The target is an ArnR1-like winged helix-turn-helix domain-containing protein with the sequence: MEQVLSRSPPRSRLKIYYDVLKSIADENGRARFSHVLSSANLPYDRFIMYLSELEEKGFIIEERGNDGNYLVLTEKGMNFYRELRRMDYFLRGFGLSL

The starting binder is an antibody Fv with the sequences: VH: QVQLQESGPGLVKPSETLSLTCTVSGFSVSDSLLHWVRQAPGKGLEWLGVIFNGGRTSYNTPFTSRLTISVDTSKNQFSLKLSSVTAADTAVYYCARPDSRELEHWGQGTLVTVSS VL: EIVLTQSPDFQSVTPKEKVTITCRASQSAGNLLHWYQQKPDQSPKLLIKHASILESGIPSRFSGSGSGTDFTLTINSLEAEDAATYYCQQHLQLNLTFGQGTKLEIK

Structure prediction before any mutation:
Amino acid sequence: MEQVLSRSPPRSRLKIYYDVLKSIADENGRARFSHVLSSANLPYDRFIMYLSELEEKGFIIEERGNDGNYLVLTEKGMNFYRELRRMDYFLRGFGLSL
Amino acid sequence: QVQLQESGPGLVKPSETLSLTCTVSGFSVSDSLLHWVRQAPGKGLEWLGVIFNGGRTSYNTPFTSRLTISVDTSKNQFSLKLSSVTAADTAVYYCARPDSRELEHWGQGTLVTVSS
Amino acid sequence: EIVLTQSPDFQSVTPKEKVTITCRASQSAGNLLHWYQQKPDQSPKLLIKHASILESGIPSRFSGSGSGTDFTLTINSLEAEDAATYYCQQHLQLNLTFGQGTKLEIK
Repeated sequence: MEQVLSRSPPRSRLKIYYDVLKSIADENGRARFSHVLSSANLPYDRFIMYLSELEEKGFIIEERGNDGNYLVLTEKGMNFYRELRRMDYFLRGFGLSL
Repeated sequence: QVQLQESGPGLVKPSETLSLTCTVSGFSVSDSLLHWVRQAPGKGLEWLGVIFNGGRTSYNTPFTSRLTISVDTSKNQFSLKLSSVTAADTAVYYCARPDSRELEHWGQGTLVTVSS
Repeated sequence: EIVLTQSPDFQSVTPKEKVTITCRASQSAGNLLHWYQQKPDQSPKLLIKHASILESGIPSRFSGSGSGTDFTLTINSLEAEDAATYYCQQHLQLNLTFGQGTKLEIK
């Protein structure tokens, strides 16, 4: 018996993207930075890296509100999220997930 | 309108614990991160730490054994305690709220002098 | 830890001059470098975020540039009200760090 227990692998980049986009989508496409950070379940430095990637891809923008900045899904970001969600539903039909 | 206000004793004796409160308005403490920054007289800005949603904290390395940052949601307040103070801890203490990845809103600061 | 070193520490300047302040990071900060202005007896005020984005309400004579390890704050035509201390600050990683500050005085 080579391996008795192994830890689940870290989330893939695609799964992390999905989780971040989903946390904003669940807030009607517009969420506080602190809420998205908390929901992402990432070390702060890594969250900053992935957020920057999603912004560069045009999926998320920042919008100033009266009480601070919000992270907002663009049309492109929402479409990408929906495709990932559909993929996740498909995979779950085979006992898999993103 | 977002506002932050630091308060606490202006004088603390060496070896005692410095205790400060940041009272906030215009936002809920449950939905915001908060940073503490200090500035010794005539010196630069020094980051102390941050409290995240849910109460997790991260402290600047030299302060990890002495610093406690906490939140009281019922009072809409954040708190800072720094134990075993010396004259080197004399500073103006600020609480600051990030909008995202930058410190946009600052309190006025409160001077704490460590002296006997 | 990312150490930020500003230059100069102090500069005496006349109104209308162009002023350049630099900030050098000991390792890359990407574009997560911010600039703050602090006037005597006041709290710091955010001027420039993400190296080059001017904060709302800040005069257009202020600008920022750079990425990675070398960053610059520029004041194109100095006003008397710009007499203050300026700090750079990186937000790429915790611990957050500030530069040591650059004090500008008029005359």

The site combines a helical surface, including target F33, S34, L37, Y44 and I48, with strand residues E62, R64 and N69 and loop residues R32 and D67. Binder residues carry the prefix VH or VL, and numbering is sequential along each chain. All structures and binding outcomes are computed, and none has been tested by experiment. Each step applies its swaps to the parent sequence, meaning the best design so far.

Step 1 combines VH S100T and VH E104D, after which the binder is predicted to grip the target more loosely than the parent sequence does. In the parent, VH S100 rests against target F33 and VH E104 forms a salt bridge with target R64. The shorter aspartate might not reach that arginine, but the variant cannot be placed reliably, so the cause is uncertain. Neither swap is kept.

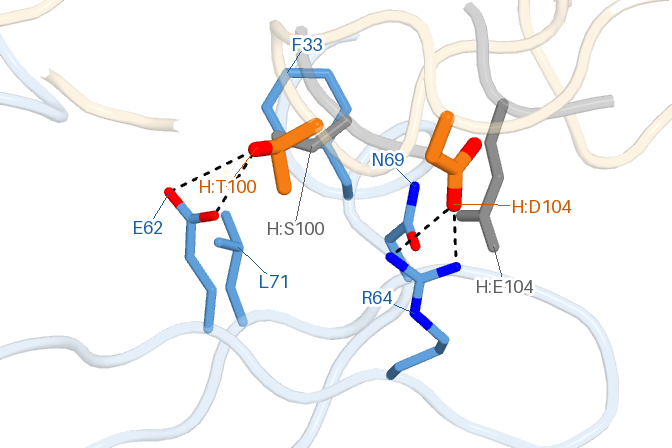
VH S100T and VH E104D near target F33, E62 and R64, with old side chains gray, new ones orange and target residues blue. Here and below, any dashes link polar atoms that lie close in one sampled model; only those that persist from model to model count as bonds in the text.

In step 2, there is reason to expect that VH L33E with VH R101S makes binding weaker. VH L33 originally touches target S34 and L37. VH R101 lies against target F33, I48 and L51, hydrogen-bonds to S52 and forms salt bridges with E55 and E62. Serine could hardly do all this, and glutamate puts a charge beside a nonpolar surface. No dependable binding geometry emerges, and both swaps are dropped.

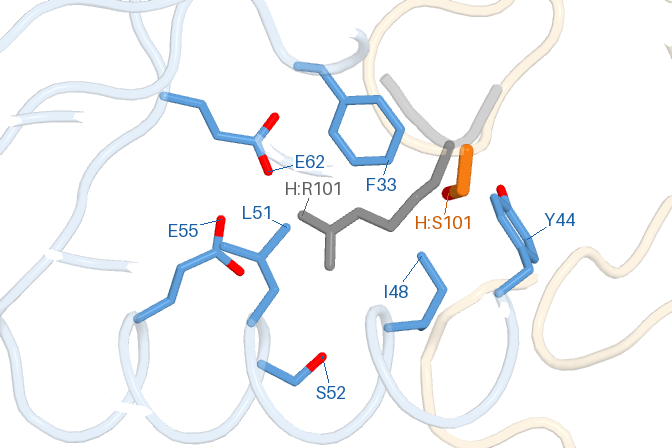
VH R101S, overlaid on the earlier pose, beside target F33, I48, E55 and E62.

Step 3 pairs VH S100V with VH R101M, which is neutral as far as predicted binding goes. The binder, however, adopts a different pose. VH V100 meets target A25, M78 and Y81 and makes a backbone hydrogen bond to N28, while VH M101 meets target G29, L73 and M78. The tie therefore says little about how these residues suit the original site, and the parent sequence stays.

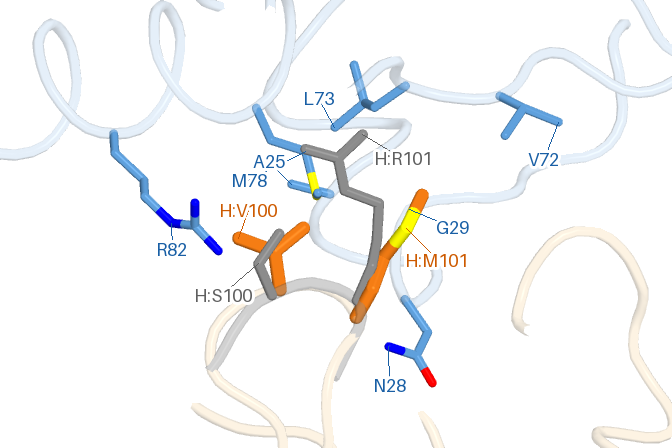
VH S100V and VH R101M near target A25, N28, L73 and M78, with the old binder overlaid on the new pose.

In step 4, predicted binding after VH D99N and VL L94R is reduced. Asparagine lacks the charge that pairs VH D99 with target R64, and arginine replaces a leucine lying against target Y44. Either could matter, but the modeled complex is too uncertain to tell, and neither is carried forward.

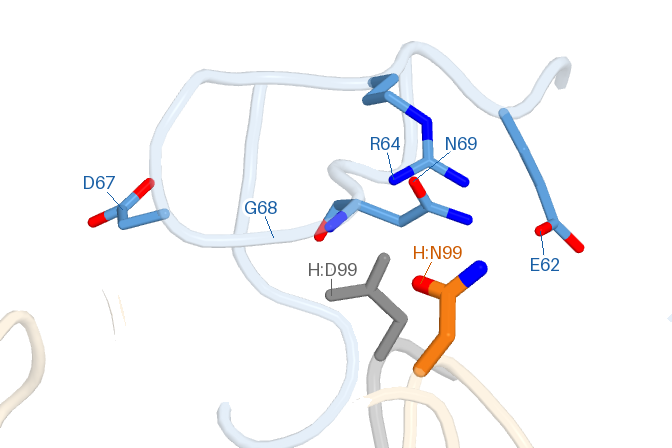
VH D99N, overlaid on the earlier pose, near target R64 and N69.

In step 5, VH R101L alone is predicted to weaken binding. Leucine could in principle cover target F33, I48 and L51, but it cannot pair with E55 and E62. The variant has no well-defined pose, which suggests that nonpolar contact alone does not anchor this loop at the site. The arginine stays.

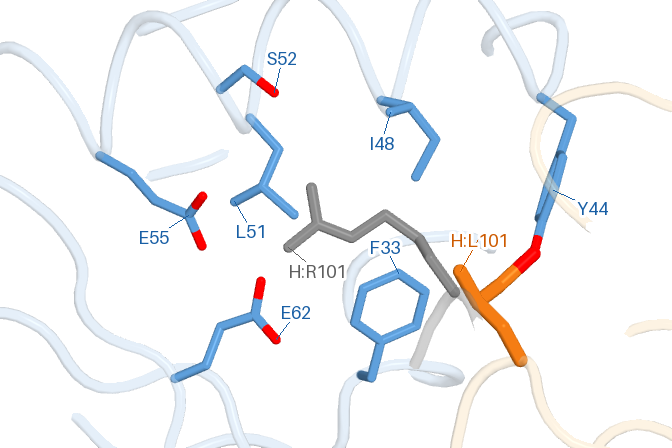
VH R101L among target F33, I48, L51, E55 and E62.

With VL G30R present in step 6, the binder's hold is expected to tighten greatly. The glycine has no stable target contact, whereas the arginine hydrogen-bonds to target S52 and forms a salt bridge with E56. A long, positive side chain appears to suit this acidic stretch of helix. Elsewhere, VH L33 gains contact with target Y44, while VH R97 and VH R101 lose their hydrogen bonds to target D67 and S52, respectively. This variant becomes the parent sequence.

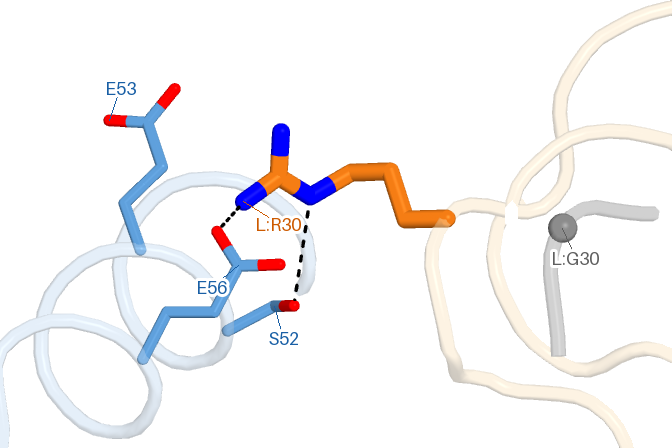
VL G30R beside target S52, E53 and E56.

Once VH S100K and VL L92I are made in step 7, the binder is predicted to grip far more loosely than the parent sequence does. In the parent, VH S100 touches target F33 and hydrogen-bonds to E62, and VL L92 rests on target M49. Lysine may be too long for its position despite the nearby acid, although no trustworthy pose is available to separate the swaps. Both are discarded.

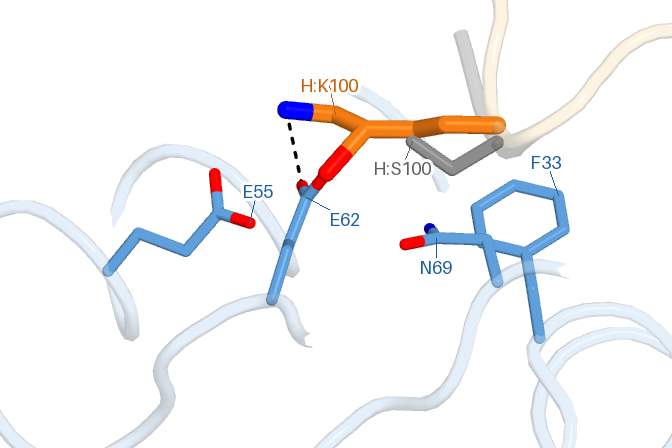
VH S100K near target F33, E55, E62 and N69.

In step 8, there is reason to expect that VH S32N with VH S100A makes binding much weaker. VH S32 has no lasting contact to lose, but alanine removes the hydroxyl of VH S100, a hydrogen-bond partner of target E62. That loss is a plausible cause, though the variant's placement is unresolved and the asparagine may contribute. The parent sequence is unchanged.

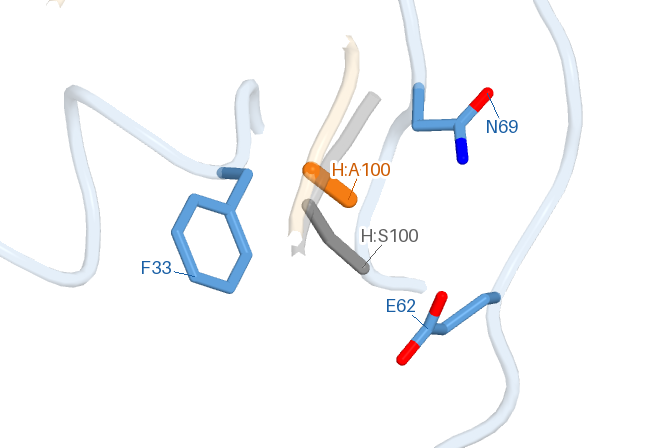
VH S100A near target F33, E62 and N69.

Step 9 introduces VH S32Y and VL A29V, a beneficial pair as far as predicted binding goes. Unlike the serine, VH Y32 reaches target R32 and D67, lying against both and hydrogen-bonding to the side chain and backbone of D67. VH D31 gains a salt bridge with target R32 and VH R97 regains its bond to target D67, although VH D99 and VH E104 lose their bridges to target R64. VL position 29 has no consistent contact before or after, so the tyrosine is the likelier contributor, though it is not tested alone. Both swaps enter the parent sequence.

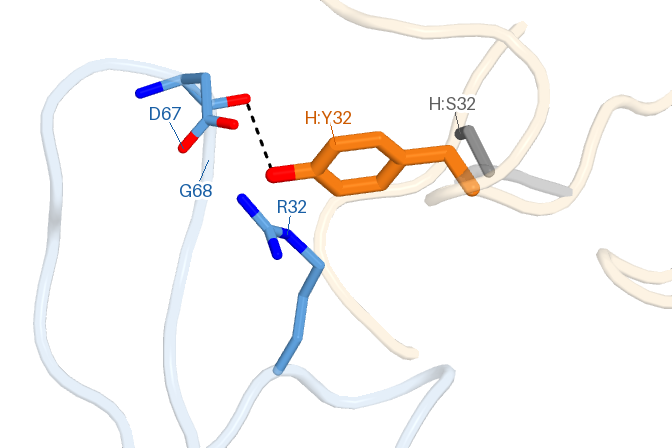
VH S32Y beside target R32, D67 and G68.

In step 10, predicted binding after VH R56G and VH P98Q is improved. VH Q98 hydrogen-bonds to target Y44, where the proline makes no stable contact, and neither residue at VH position 56 engages the target. New hydrogen bonds join VH E102 to target N69 and VL H50 to target E62, and VH E104 recovers its salt bridge, while VH Y32 loses some contact with target D67. Removing proline may let CDR-H3 settle differently, but the two swaps are not separated. Both are carried forward.

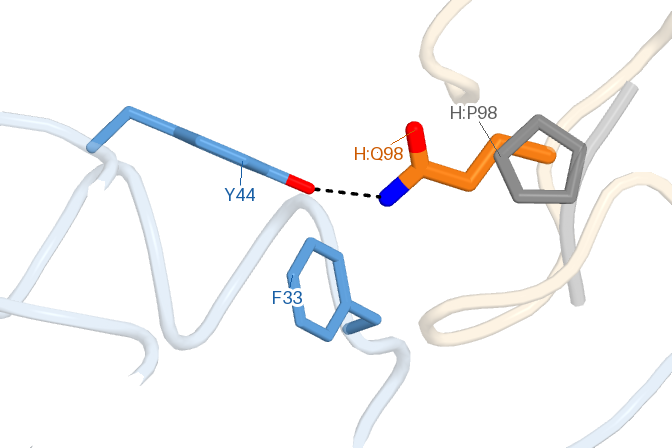
VH P98Q beside target F33 and Y44.

In step 11, VH S100T with VH E102D has essentially no effect on modeled binding. Threonine preserves the hydrogen bond to target E62 and adds packing against F33, E62 and N69. VH D102 loses the bond to target N69 and remains close to the like charge of E62. Gain and loss may cancel, and the parent sequence is retained.

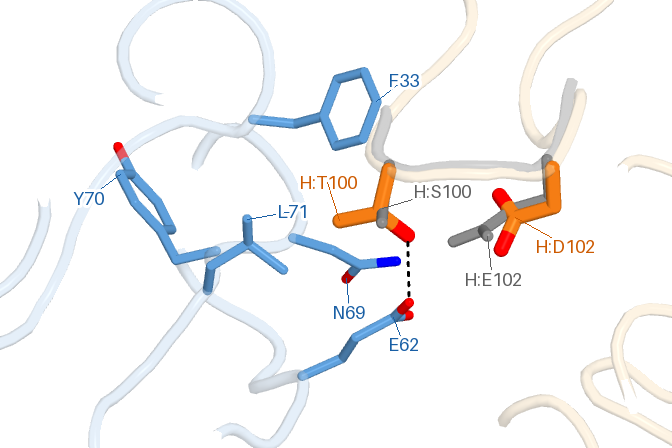
VH S100T and VH E102D near target F33, E62 and N69.

With VH D99Y and VL Q93Y present in step 12, the binder's hold is expected to loosen. VH Y99 keeps the contact with target N69, leans on R64 and hydrogen-bonds to the backbone of E63 and R64. VL Y93 touches target M49 instead of D45. However, VH D31 and VH Y32 lose their packing with target R32, and VH D31 its bond to target S34. The larger rings may gain local contacts at the expense of CDR-H1. Neither is kept.

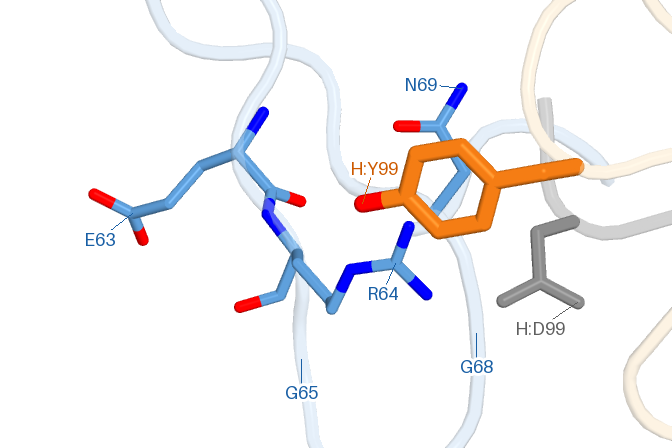
VH D99Y beside target E63, R64 and N69.

Once VH L33M and VL L94M are made in step 13, the binder is predicted to grip more loosely than the parent sequence does. VH L33 spans target S34, L37 and Y44, whereas methionine touches only Y44, and nearby packing with target R32 and S34 also disappears. VL M94 preserves the leucine's contacts with target Y44 and D45, which points tentatively to the VH swap. Both leucines stay.

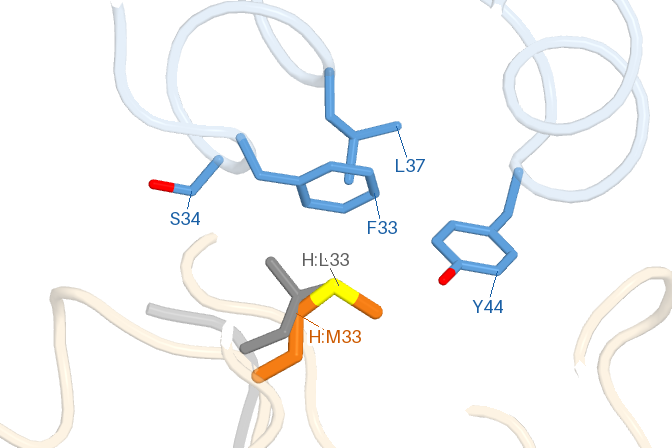
VH L33M near target S34, L37 and Y44.

In step 14, there is reason to expect that VH N53P with VH S100T makes binding neither stronger nor weaker. Proline gives up the asparagine's hydrogen bonds to target S34 and S38 and only grazes S34. Threonine again adds packing while keeping the bond to target E62. Either this compensates or the lost bonds contribute little. The pair is not adopted.

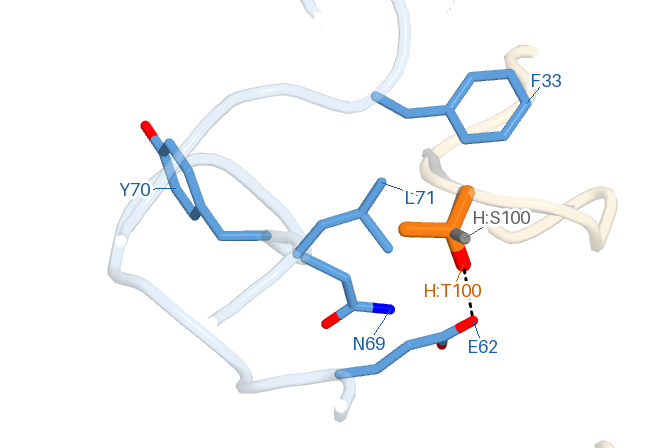
VH S100T near target F33, E62 and N69.

Step 15 combines VH D31I and VH S100N, which is neutral as far as predicted binding goes. VH I31 retains the contact with target R32 and the bond to S34, which uses the binder's backbone and so need not depend on the side chain. VH N100 bonds to target E62 and fits against F33 and N69, much as threonine does, while VL L92 loses contact with target M49. The parent sequence stands.

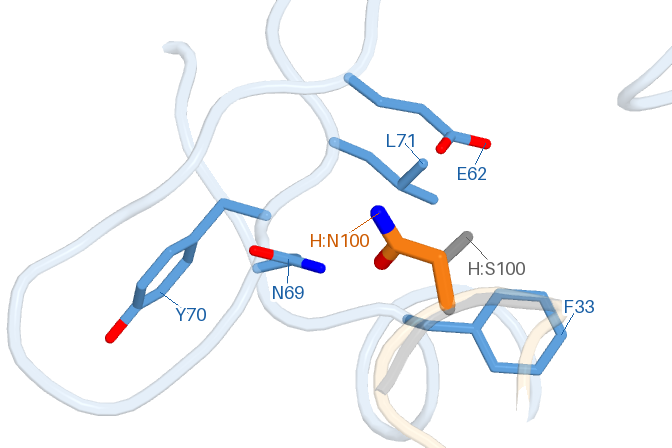
VH S100N near target F33, E62 and N69.

In step 16, predicted binding after VH Y32W and VH E102V is about unchanged. Tryptophan still lies against target R32 but loses the bond to the D67 backbone. Valine removes both a hydrogen bond to target N69 and a like charge near E62. VH D99 regains its salt bridge with target R64, while VL H50 loses its bond to target E62. These changes may balance, and neither swap is kept.

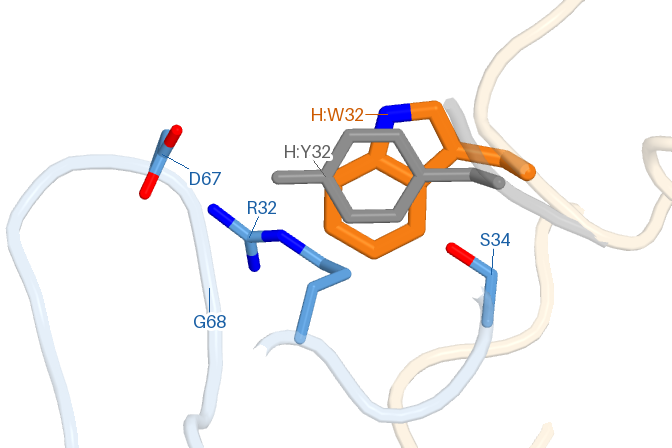
VH Y32W beside target R32 and D67.

In step 17, VH L33Y with VL R30S is predicted to weaken binding greatly. VL S30 hydrogen-bonds to target S52 and E56, but lacks the arginine's salt bridge to E56 and its packing against M49 and S52. VH Y33 adds target F33 to the leucine's contacts, yet neighboring packing with target R32 and S34 is lost. Step 6 suggests that losing the arginine matters, though the tyrosine's bulk may also contribute. Both swaps are dropped.

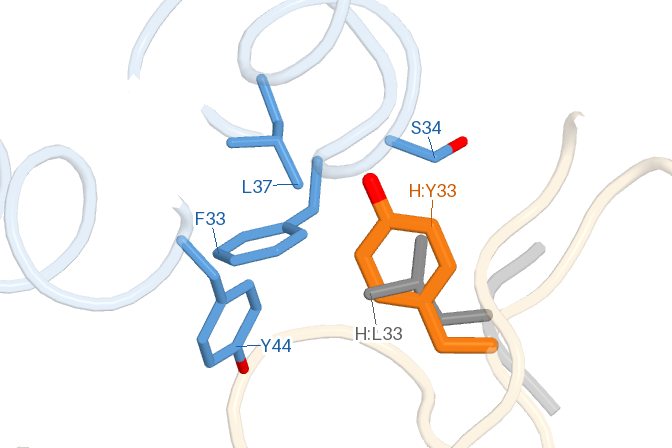
VH L33Y among target F33, S34, L37 and Y44.

With VH L33V and VH S100T present in step 18, the binder's hold is expected to stay about the same. Valine touches target F33 in place of S34, L37 and Y44. Threonine keeps the bond to target E62 and adds packing around it, perhaps offsetting the valine's shorter reach. The parent sequence is retained.

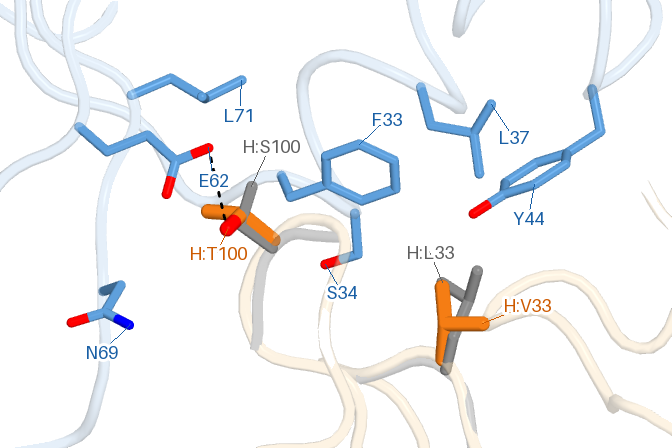
VH L33V and VH S100T near target F33, L37, Y44 and E62.

The best design overall is that of step 10, which carries VH S32Y, VH R56G, VH P98Q, VL A29V and VL G30R. It has a confidently modeled interface and is predicted to bind far better than the starting Fv.

Its sequences are: VH: QVQLQESGPGLVKPSETLSLTCTVSGFSVSDYLLHWVRQAPGKGLEWLGVIFNGGGTSYNTPFTSRLTISVDTSKNQFSLKLSSVTAADTAVYYCARQDSRELEHWGQGTLVTVSS VL: EIVLTQSPDFQSVTPKEKVTITCRASQSVRNLLHWYQQKPDQSPKLLIKHASILESGIPSRFSGSGSGTDFTLTINSLEAEDAATYYCQQHLQLNLTFGQGTKLEIK

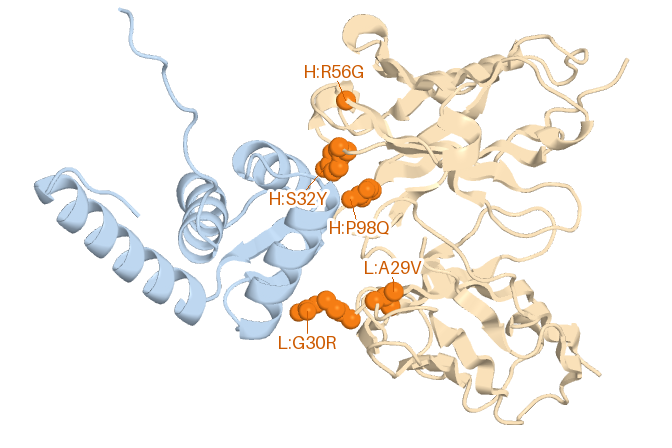
The final complex, with the target pale blue, the binder pale orange and side chains that differ from the start as orange spheres.

The predictions favor two arginines facing the target's acidic residues. VL R30 pairs with target E56, and VH R101 pairs with target E55 and E62 while covering F33, I48 and L51. These are the only positions supported by single swaps. Paired swaps also favor an aromatic residue at VH position 32 against target R32, and a glutamine at VH position 98 that hydrogen-bonds to target Y44. VH L33, VH F52, VL H91 and VL L94 surround that same target tyrosine.

VH position 100 appears to suit a compact polar residue that can hydrogen-bond to target E62, with serine, threonine and asparagine comparable in the final background. VH position 33 appears to suit a modest aliphatic residue such as leucine or valine. The predictions argue against removing either arginine and, less certainly, against lysine or alanine at VH position 100 and glutamate, methionine or tyrosine at VH position 33. They also disfavor bulky additions that gain local contacts while CDR-H1 loses its packing against target R32.